Designing a minibinder against a DUF3969 family protein from Bacilli

Target sequence: MNNKQSLEKIILIKILGIVNALEENLITIEEAEKILFSPYTIELLKTKKVSNEVLDILILGTELEDVLSLIPDKLNDSLSEIKQLSFQLLKQKNKYEIDDKVLR

Starting binder sequence: SEEERRERFEEGEEEYEEQKEKLKKKIKEVKRKLRRIEEEGGEGGSSEEEERLEEILDNLYEQLMELLRQRREFLREFMESQ

Predicted starting complex, target first:
């Protein structure tokens, strides 16, 4: 079983859920930062050997508050980029099973 | 050394925050001027001054997007030096 690939698949699914919730105004960017889009989370996932491609998406997530507060017209572009990169990586991982006990 | 690496990271993040705050202040001021012109311009507004301020704002947005791009590269390089 490939725990790294399973973890990355779970992270990508969480990213998509958070982005969708942000688009629907169901959560705030501050909440998204507490869930996943923070430098703390990036460092933690790096110690778990998560790939740089996934970490790059999280870096984009950490910019969302700055985009909203300073260039709100670009927020949807930022969310779309995060979403498309996540789709691309998930397509590469469709062979791996998910066994996520971390949320229990 | 790991200490030197952490120090470089902290310095880079501090410079990013400083540059971000400078841009934030400039953007807020230009937006404030634009809003004031729109409120006063209902009867015959100065489209020339409004156009100049909009051009300045576009340039500030481009500066911010470049700052974000530079920070992404900084973070990527920091992570790859592991």
């Amino acid at each position: 079983m490939n725990n790294k690939q399973s973890l990355e698949k779970i992270i990508l699914i969480k990213i998509l859920g958070i982005v969708n919730a942000l688009e629907e105004n169901l959560i705030t960017i501050e909440e998204a930062e507490k869930i996943l889009f923070s430098p703390y989370t990036i460092e933690l996932l790096k110690t778990k050997k998560v790939s740089n491609e996934v970490l790059d998406i999280l870096i984009l997530g950490t910019e969302l508050e700055d985009v909203l507060s300073l260039i709100p017209d670009k927020l949807n572009d930022s969310l779309s980029e995060i979403k498309q990169l996540s789709f691309q990586l998930l397509k590469q991982k469709n062979k791996y099973e998910i066994d996520d006990k971390v949320l229990r | 050394s790991e200490e030197e690496r952490r120090e470089r990271f902290e310095e880079g993040e501090e410079e990013y925050e400083e540059q971000k705050e400078k841009l934030k202040k400039k953007i807020k001021e230009v937006k404030r001027k634009l809003r004031r012109i729109e409120e006063e311009g209902g009867e015959g507004g100065s489209s020339e001054e409004e156009e100049r301020l909009e051009e300045i704002l576009d340039n500030l947005y481009e500066q911010l997007m470049e700052l974000l791009r530079q920070r992404r590269e900084f973070l990527r390089e920091f992570m790859e030096s592991q």

All structures and binding effects described here were computed, and none has been tested by experiment.

The first design carried the swap Y61E, which left predicted affinity about where it was. Binder Y61, in the second helix, lay against target I71, and glutamate kept that contact. The carbon stretch of its side chain may have been enough to stand in for the ring. The starting sequence remained the template, the best design so far, on which the next swap was made.

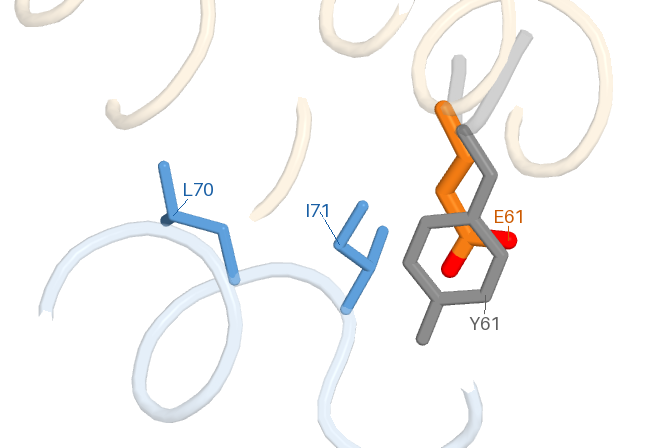
Y61E beside target L70 and I71, with the old side chain in gray, the new one in orange and target residues in blue. Dashes in these pictures mark polar contacts in a single prediction; the text counts only contacts that most of the models share.

With R72N, predicted affinity fell. Binder R72, also in the second helix, had rested against target L60 and E63 and formed a salt bridge with E63. Asparagine is short and uncharged, so it probably could replace neither role. The variant could not be placed reliably on the target, and arginine stayed.

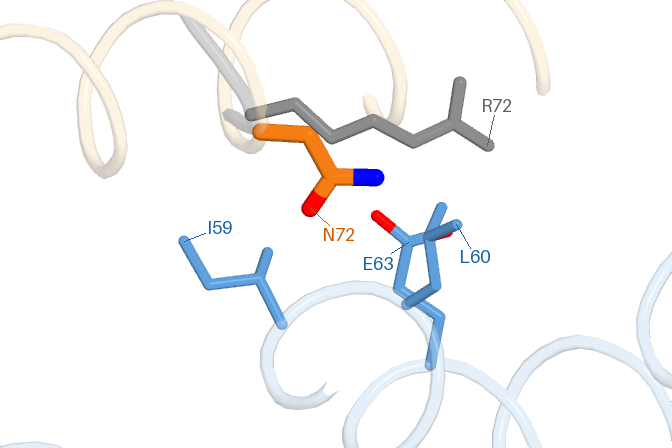
R72N laid onto the earlier design's pose, with target I59, L60 and E63.

The next design combined R5A, K31V, G41N and L75I, and was expected to hurt binding. In the binder, R5 had sat near the like charge of target K46, K31 had grazed target L70, loop residue G41 had made no lasting contact, and L75 had leaned on target I59. Removing a repulsion sounds useful, but the model found no dependable arrangement for this complex, and no single swap could be blamed. None was kept.

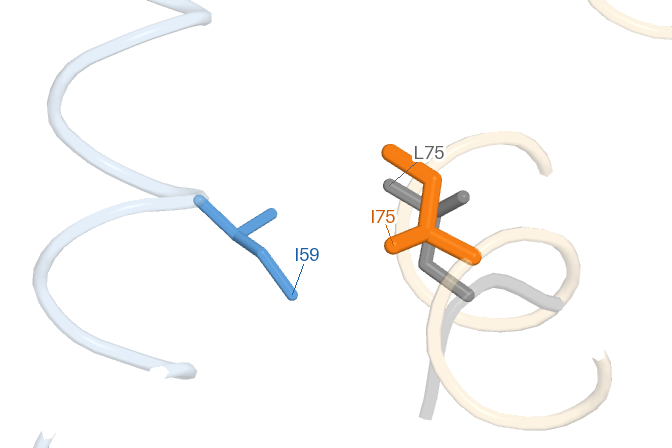
L75I next to target I59.

R72Q lowered predicted affinity. Glutamine reaches farther than asparagine, yet it too lacks the charge for a salt bridge with target E63, and again the binder's placement was uncertain. Together, the two swaps suggested that this site needs arginine's positive charge, its length, or both. The template stood.

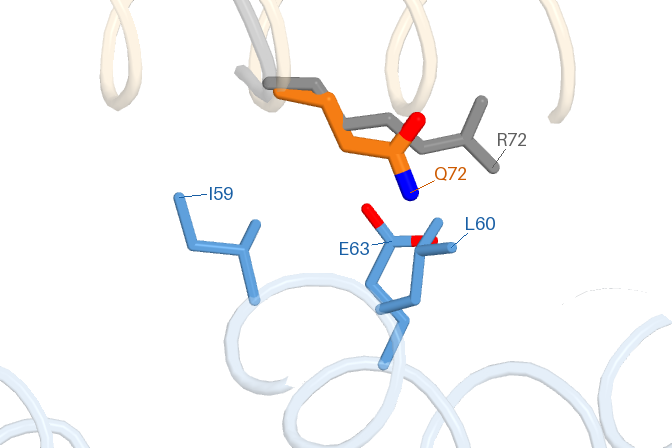
R72Q laid onto the earlier design's pose, with target I59, L60 and E63.

Swapping binder L68 for phenylalanine, L68F, raised predicted affinity sharply. Leucine in the second helix had touched only target E63, whereas the ring extended to D66 and V67 as well. It probably covered surface that leucine left open, since even acidic residues offer carbon atoms to lie against. Elsewhere, binder F9 met target P39 and binder Q82 gained a hydrogen bond to target E43, while binder M65 lost touch with target I71. This design became the template.

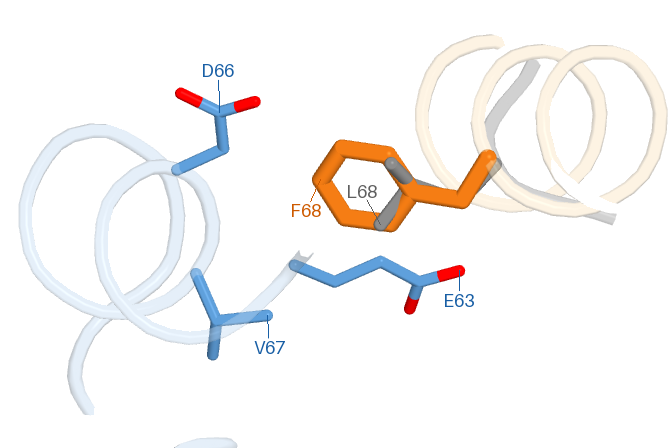
L68F with target E63, D66 and V67.

K24Y was expected to make little difference. Lysine in the binder's first helix had rested on target L70, and tyrosine did the same, so the ring found no new partner. The hydrogen bond from binder Q82 to target E43 disappeared. The swap was not adopted.

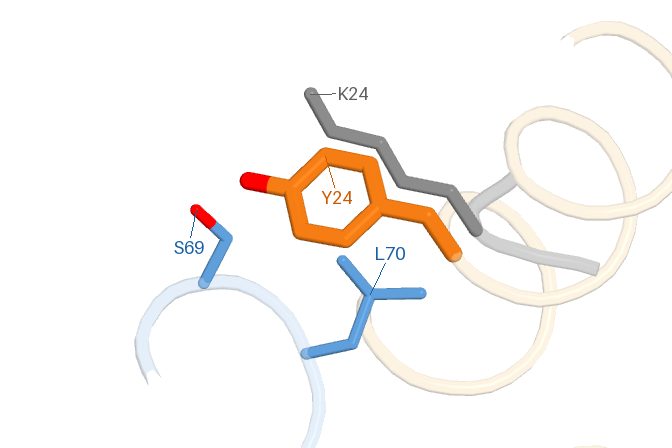
K24Y beside target S69 and L70.

Predicted affinity rose with Q82I, at the binder's C-terminus. Glutamine's hydrogen bond to target E43 gave way to isoleucine lying against target E43 and K46, and binder R6 gained a salt bridge with E43. An exposed hydrogen bond competes with water and is often worth little, so covering the carbon portions of these charged side chains may have been the better trade. I82 joined F68 in the template.

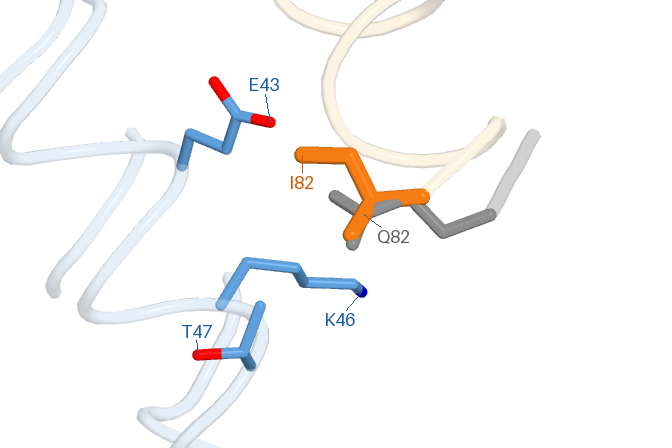
Q82I with target E43, K46 and T47.

I27E, R71G, L75F and F78Q together were expected to hurt binding badly. Binder R71 had hydrogen-bonded to target T62, including its backbone, and binder F78 had lain against target E43; neither replacement held a contact. Binder E27 brought a charge to the edge of the hydrophobic target L70. Binder F75 reached beyond target I59 to P39 and I42, but the first helix lost contacts from R6 to target E43, F9 to target P39 and Y16 to target D66. The larger ring may have crowded that helix, and glycine tends to destabilize helices, though the causes could not be separated. All were discarded.

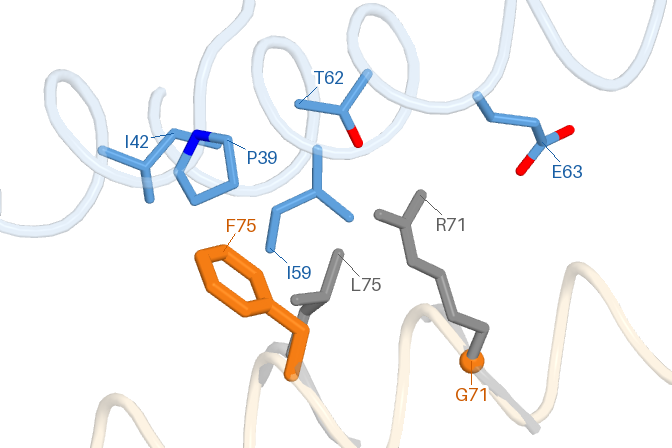
L75F and R71G with target P39, I42, I59, T62 and E63.

A design with Y61S, F68L, L75I and M79L showed a fall in predicted affinity. Binder S61 only brushed target I71, and L68 gave up target D66 and V67. Binder I75 still met target I59, while L79 kept target I42 and K46 but lost methionine's reach to N52 and L55. Binder R72 gained close contact with target E63. The overall thinning of the interface was a plausible cause, and the template was unchanged.

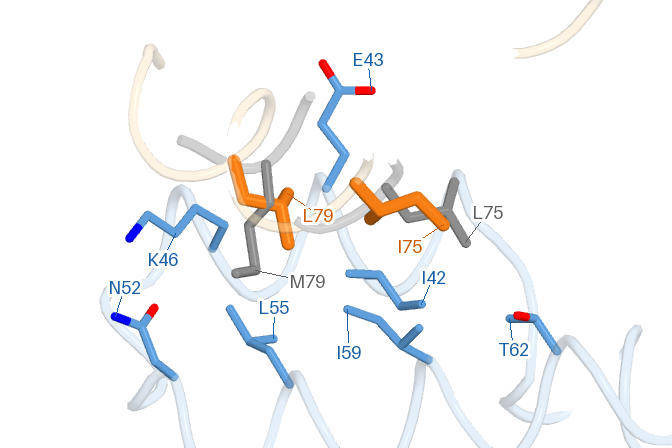
M79L and L75I with target I42, E43, K46, N52, L55, I59 and T62.

L64F, on its own, sent predicted affinity steeply down. Both leucine and phenylalanine at this second-helix position lay against target L70 and I71, and binder R72 even gained contact with target E63, so the contacts did not explain the drop. One possibility was crowding, because the new ring sat one helical turn from binder F68. Leucine was retained.

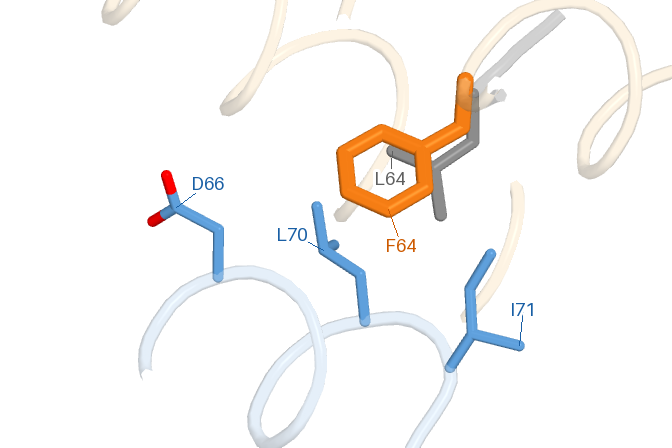
L64F with target D66, L70 and I71.

Y61T was expected to hurt. Threonine lost tyrosine's contact with target I71, although binder F68 now touched that residue. Glutamate had kept the contact and been tolerated in the starting design, which suggested that reach mattered more than aromatic character at position 61. The template kept its tyrosine.

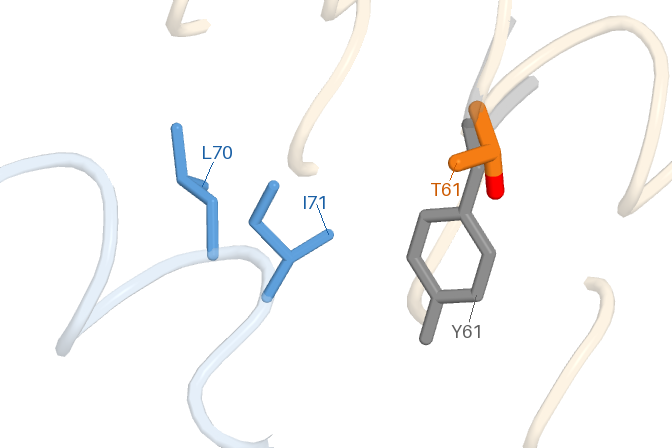
Y61T near target L70 and I71.

The combination of K24Y, L64F, F68L and M79L was expected to help. Binder F64 now spread over target D66 and V67 as well as L70 and I71, taking up the surface that position 68 released on returning to leucine, which touched only target E63. Binder Y24 stayed on target L70, where binder I27 joined it. Binder L79 met target I42, K46 and L55 but not N52, and binder R72 settled against target E63.

The contrast with L64F alone suggested that this patch has room for a ring from position 64 or 68, but not both. That remained an inference, since the accompanying swaps could also have contributed. The whole set was carried into the new template.

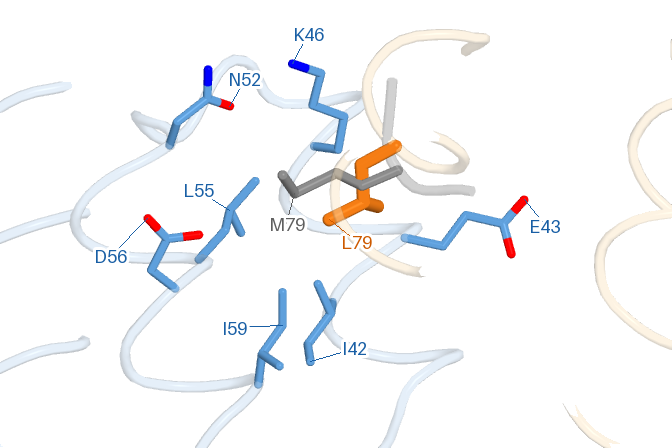
M79L with target I42, E43, K46, N52, L55, D56 and I59.

Predicted affinity held steady with E55A. Neither glutamate nor alanine at this position in the binder's second helix made a lasting contact with the target, so there was little to gain or lose. The swap was set aside.

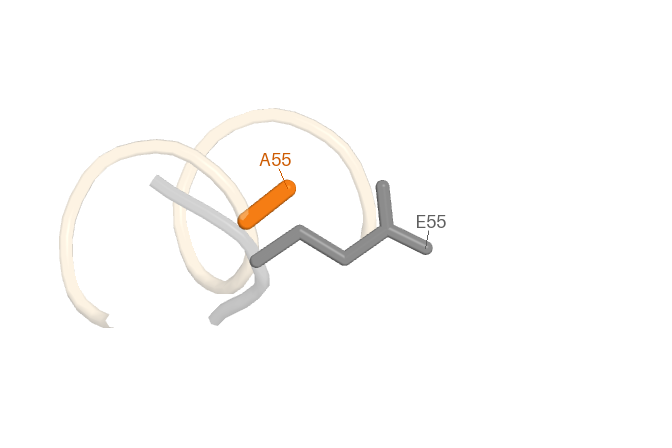
E55A, with no target residue close enough to be drawn.

L75I, tried alone, was expected neither to help nor to hurt. Isoleucine rested on target I59 just as leucine had, consistent with a site that accepts either shape. This made it a less likely culprit in the earlier combinations, although their templates differed. L75 stayed.

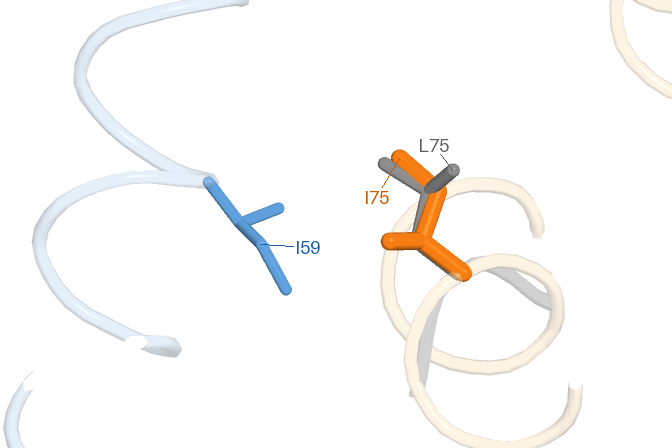
L75I against target I59.

For I27L, F64Q, L75I and E80D together, predicted affinity dropped a long way. Binder L27 and I75 preserved the contacts with target L70 and I59, respectively. Binder Q64 lost target D66 and V67 and set a polar amide against the hydrophobic target L70 and I71. Binder E80 had formed a salt bridge with target K46 and a hydrogen bond with target N52, but the shorter aspartate only grazed K46. The swaps at 64 and 80 were the likelier causes, though neither was isolated, and the design was dropped.

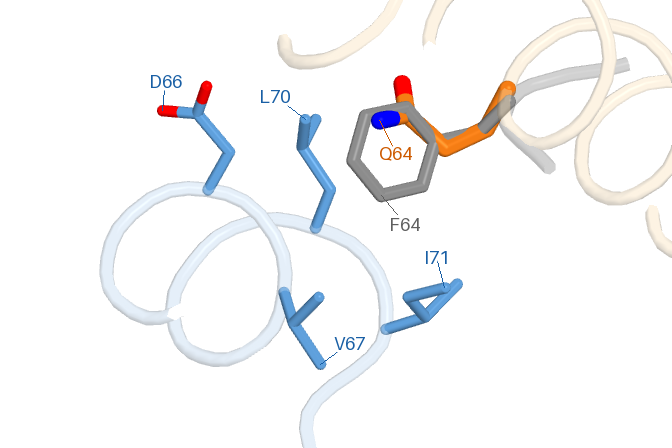
F64Q with target D66, V67, L70 and I71.

F64V left predicted affinity roughly unchanged. Valine kept only target L70, losing D66, V67 and I71. Binder I27 also drew away from target L70 and binder R72 sat less closely against target E63, while binder E17 was no longer near the like charge of target D66. That relief may have offset the losses, but the contacts did not clearly explain the result. Evidently the ring was not essential to the prediction, and the template was left as it was.

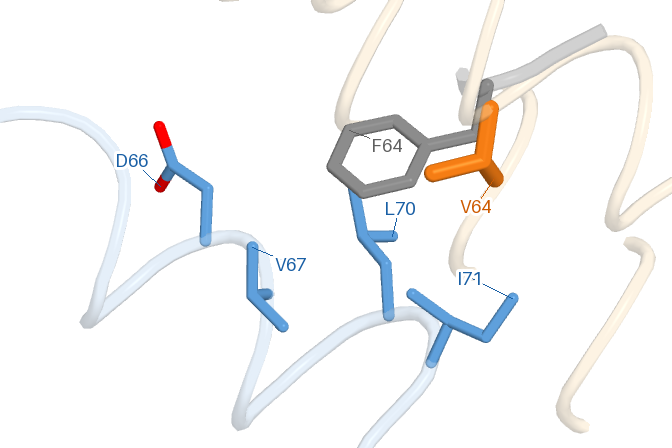
F64V with target D66, V67, L70 and I71.

The best design overall was therefore the template carrying K24Y, L64F, M79L and Q82I, with position 68 back at its original leucine. Its predicted affinity was far above that of the start, and its interface was modeled with confidence.

Final binder sequence: SEEERRERFEEGEEEYEEQKEKLYKKIKEVKRKLRRIEEEGGEGGSSEEEERLEEILDNLYEQFMELLRQRREFLREFLESI

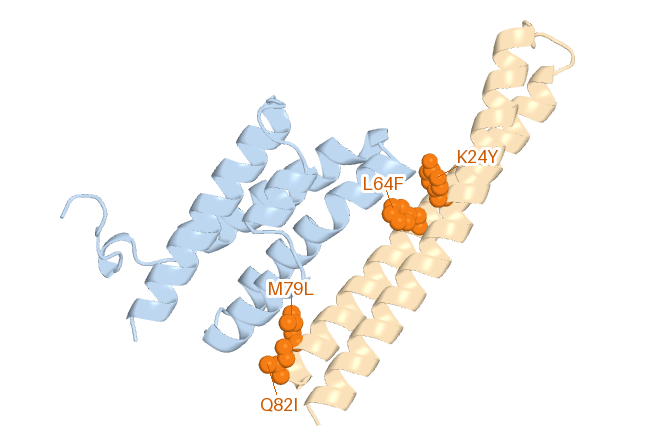
The final complex, with the target in pale blue, the binder in pale orange and side chains that differ from the start as orange spheres.

The predictions favor a binder that covers the target's hydrophobic patch at V67, L70 and I71 while pairing with the charges along the same face. Around that patch, they favor nonpolar side chains at binder positions 64 and 68, with a ring at one but not both, and enough length at 61 to reach target I71. Binder Y24 and I27 add cover on target L70. Farther along, leucine or isoleucine suits position 75 against target I59, leucine at 79 fits against target I42, K46 and L55, and isoleucine is preferred to glutamine at 82, beside target E43.

Among the polar contacts, the clearest predicted need is arginine at binder 72, facing target E63. The best model also pairs binder R6 with target E43, Y16 and K20 with target D66, R71 with target T62, R76 with target D56, and E80 with target K46 and N52, though none of these was tested singly. The predictions argue against neutral amides at 72, threonine at 61, and phenylalanines at both 64 and 68. Less firmly, because the swaps came in groups, they discourage a polar residue at 64, a bulky ring at 75, and replacements that give up the contacts of R71, F78 or E80.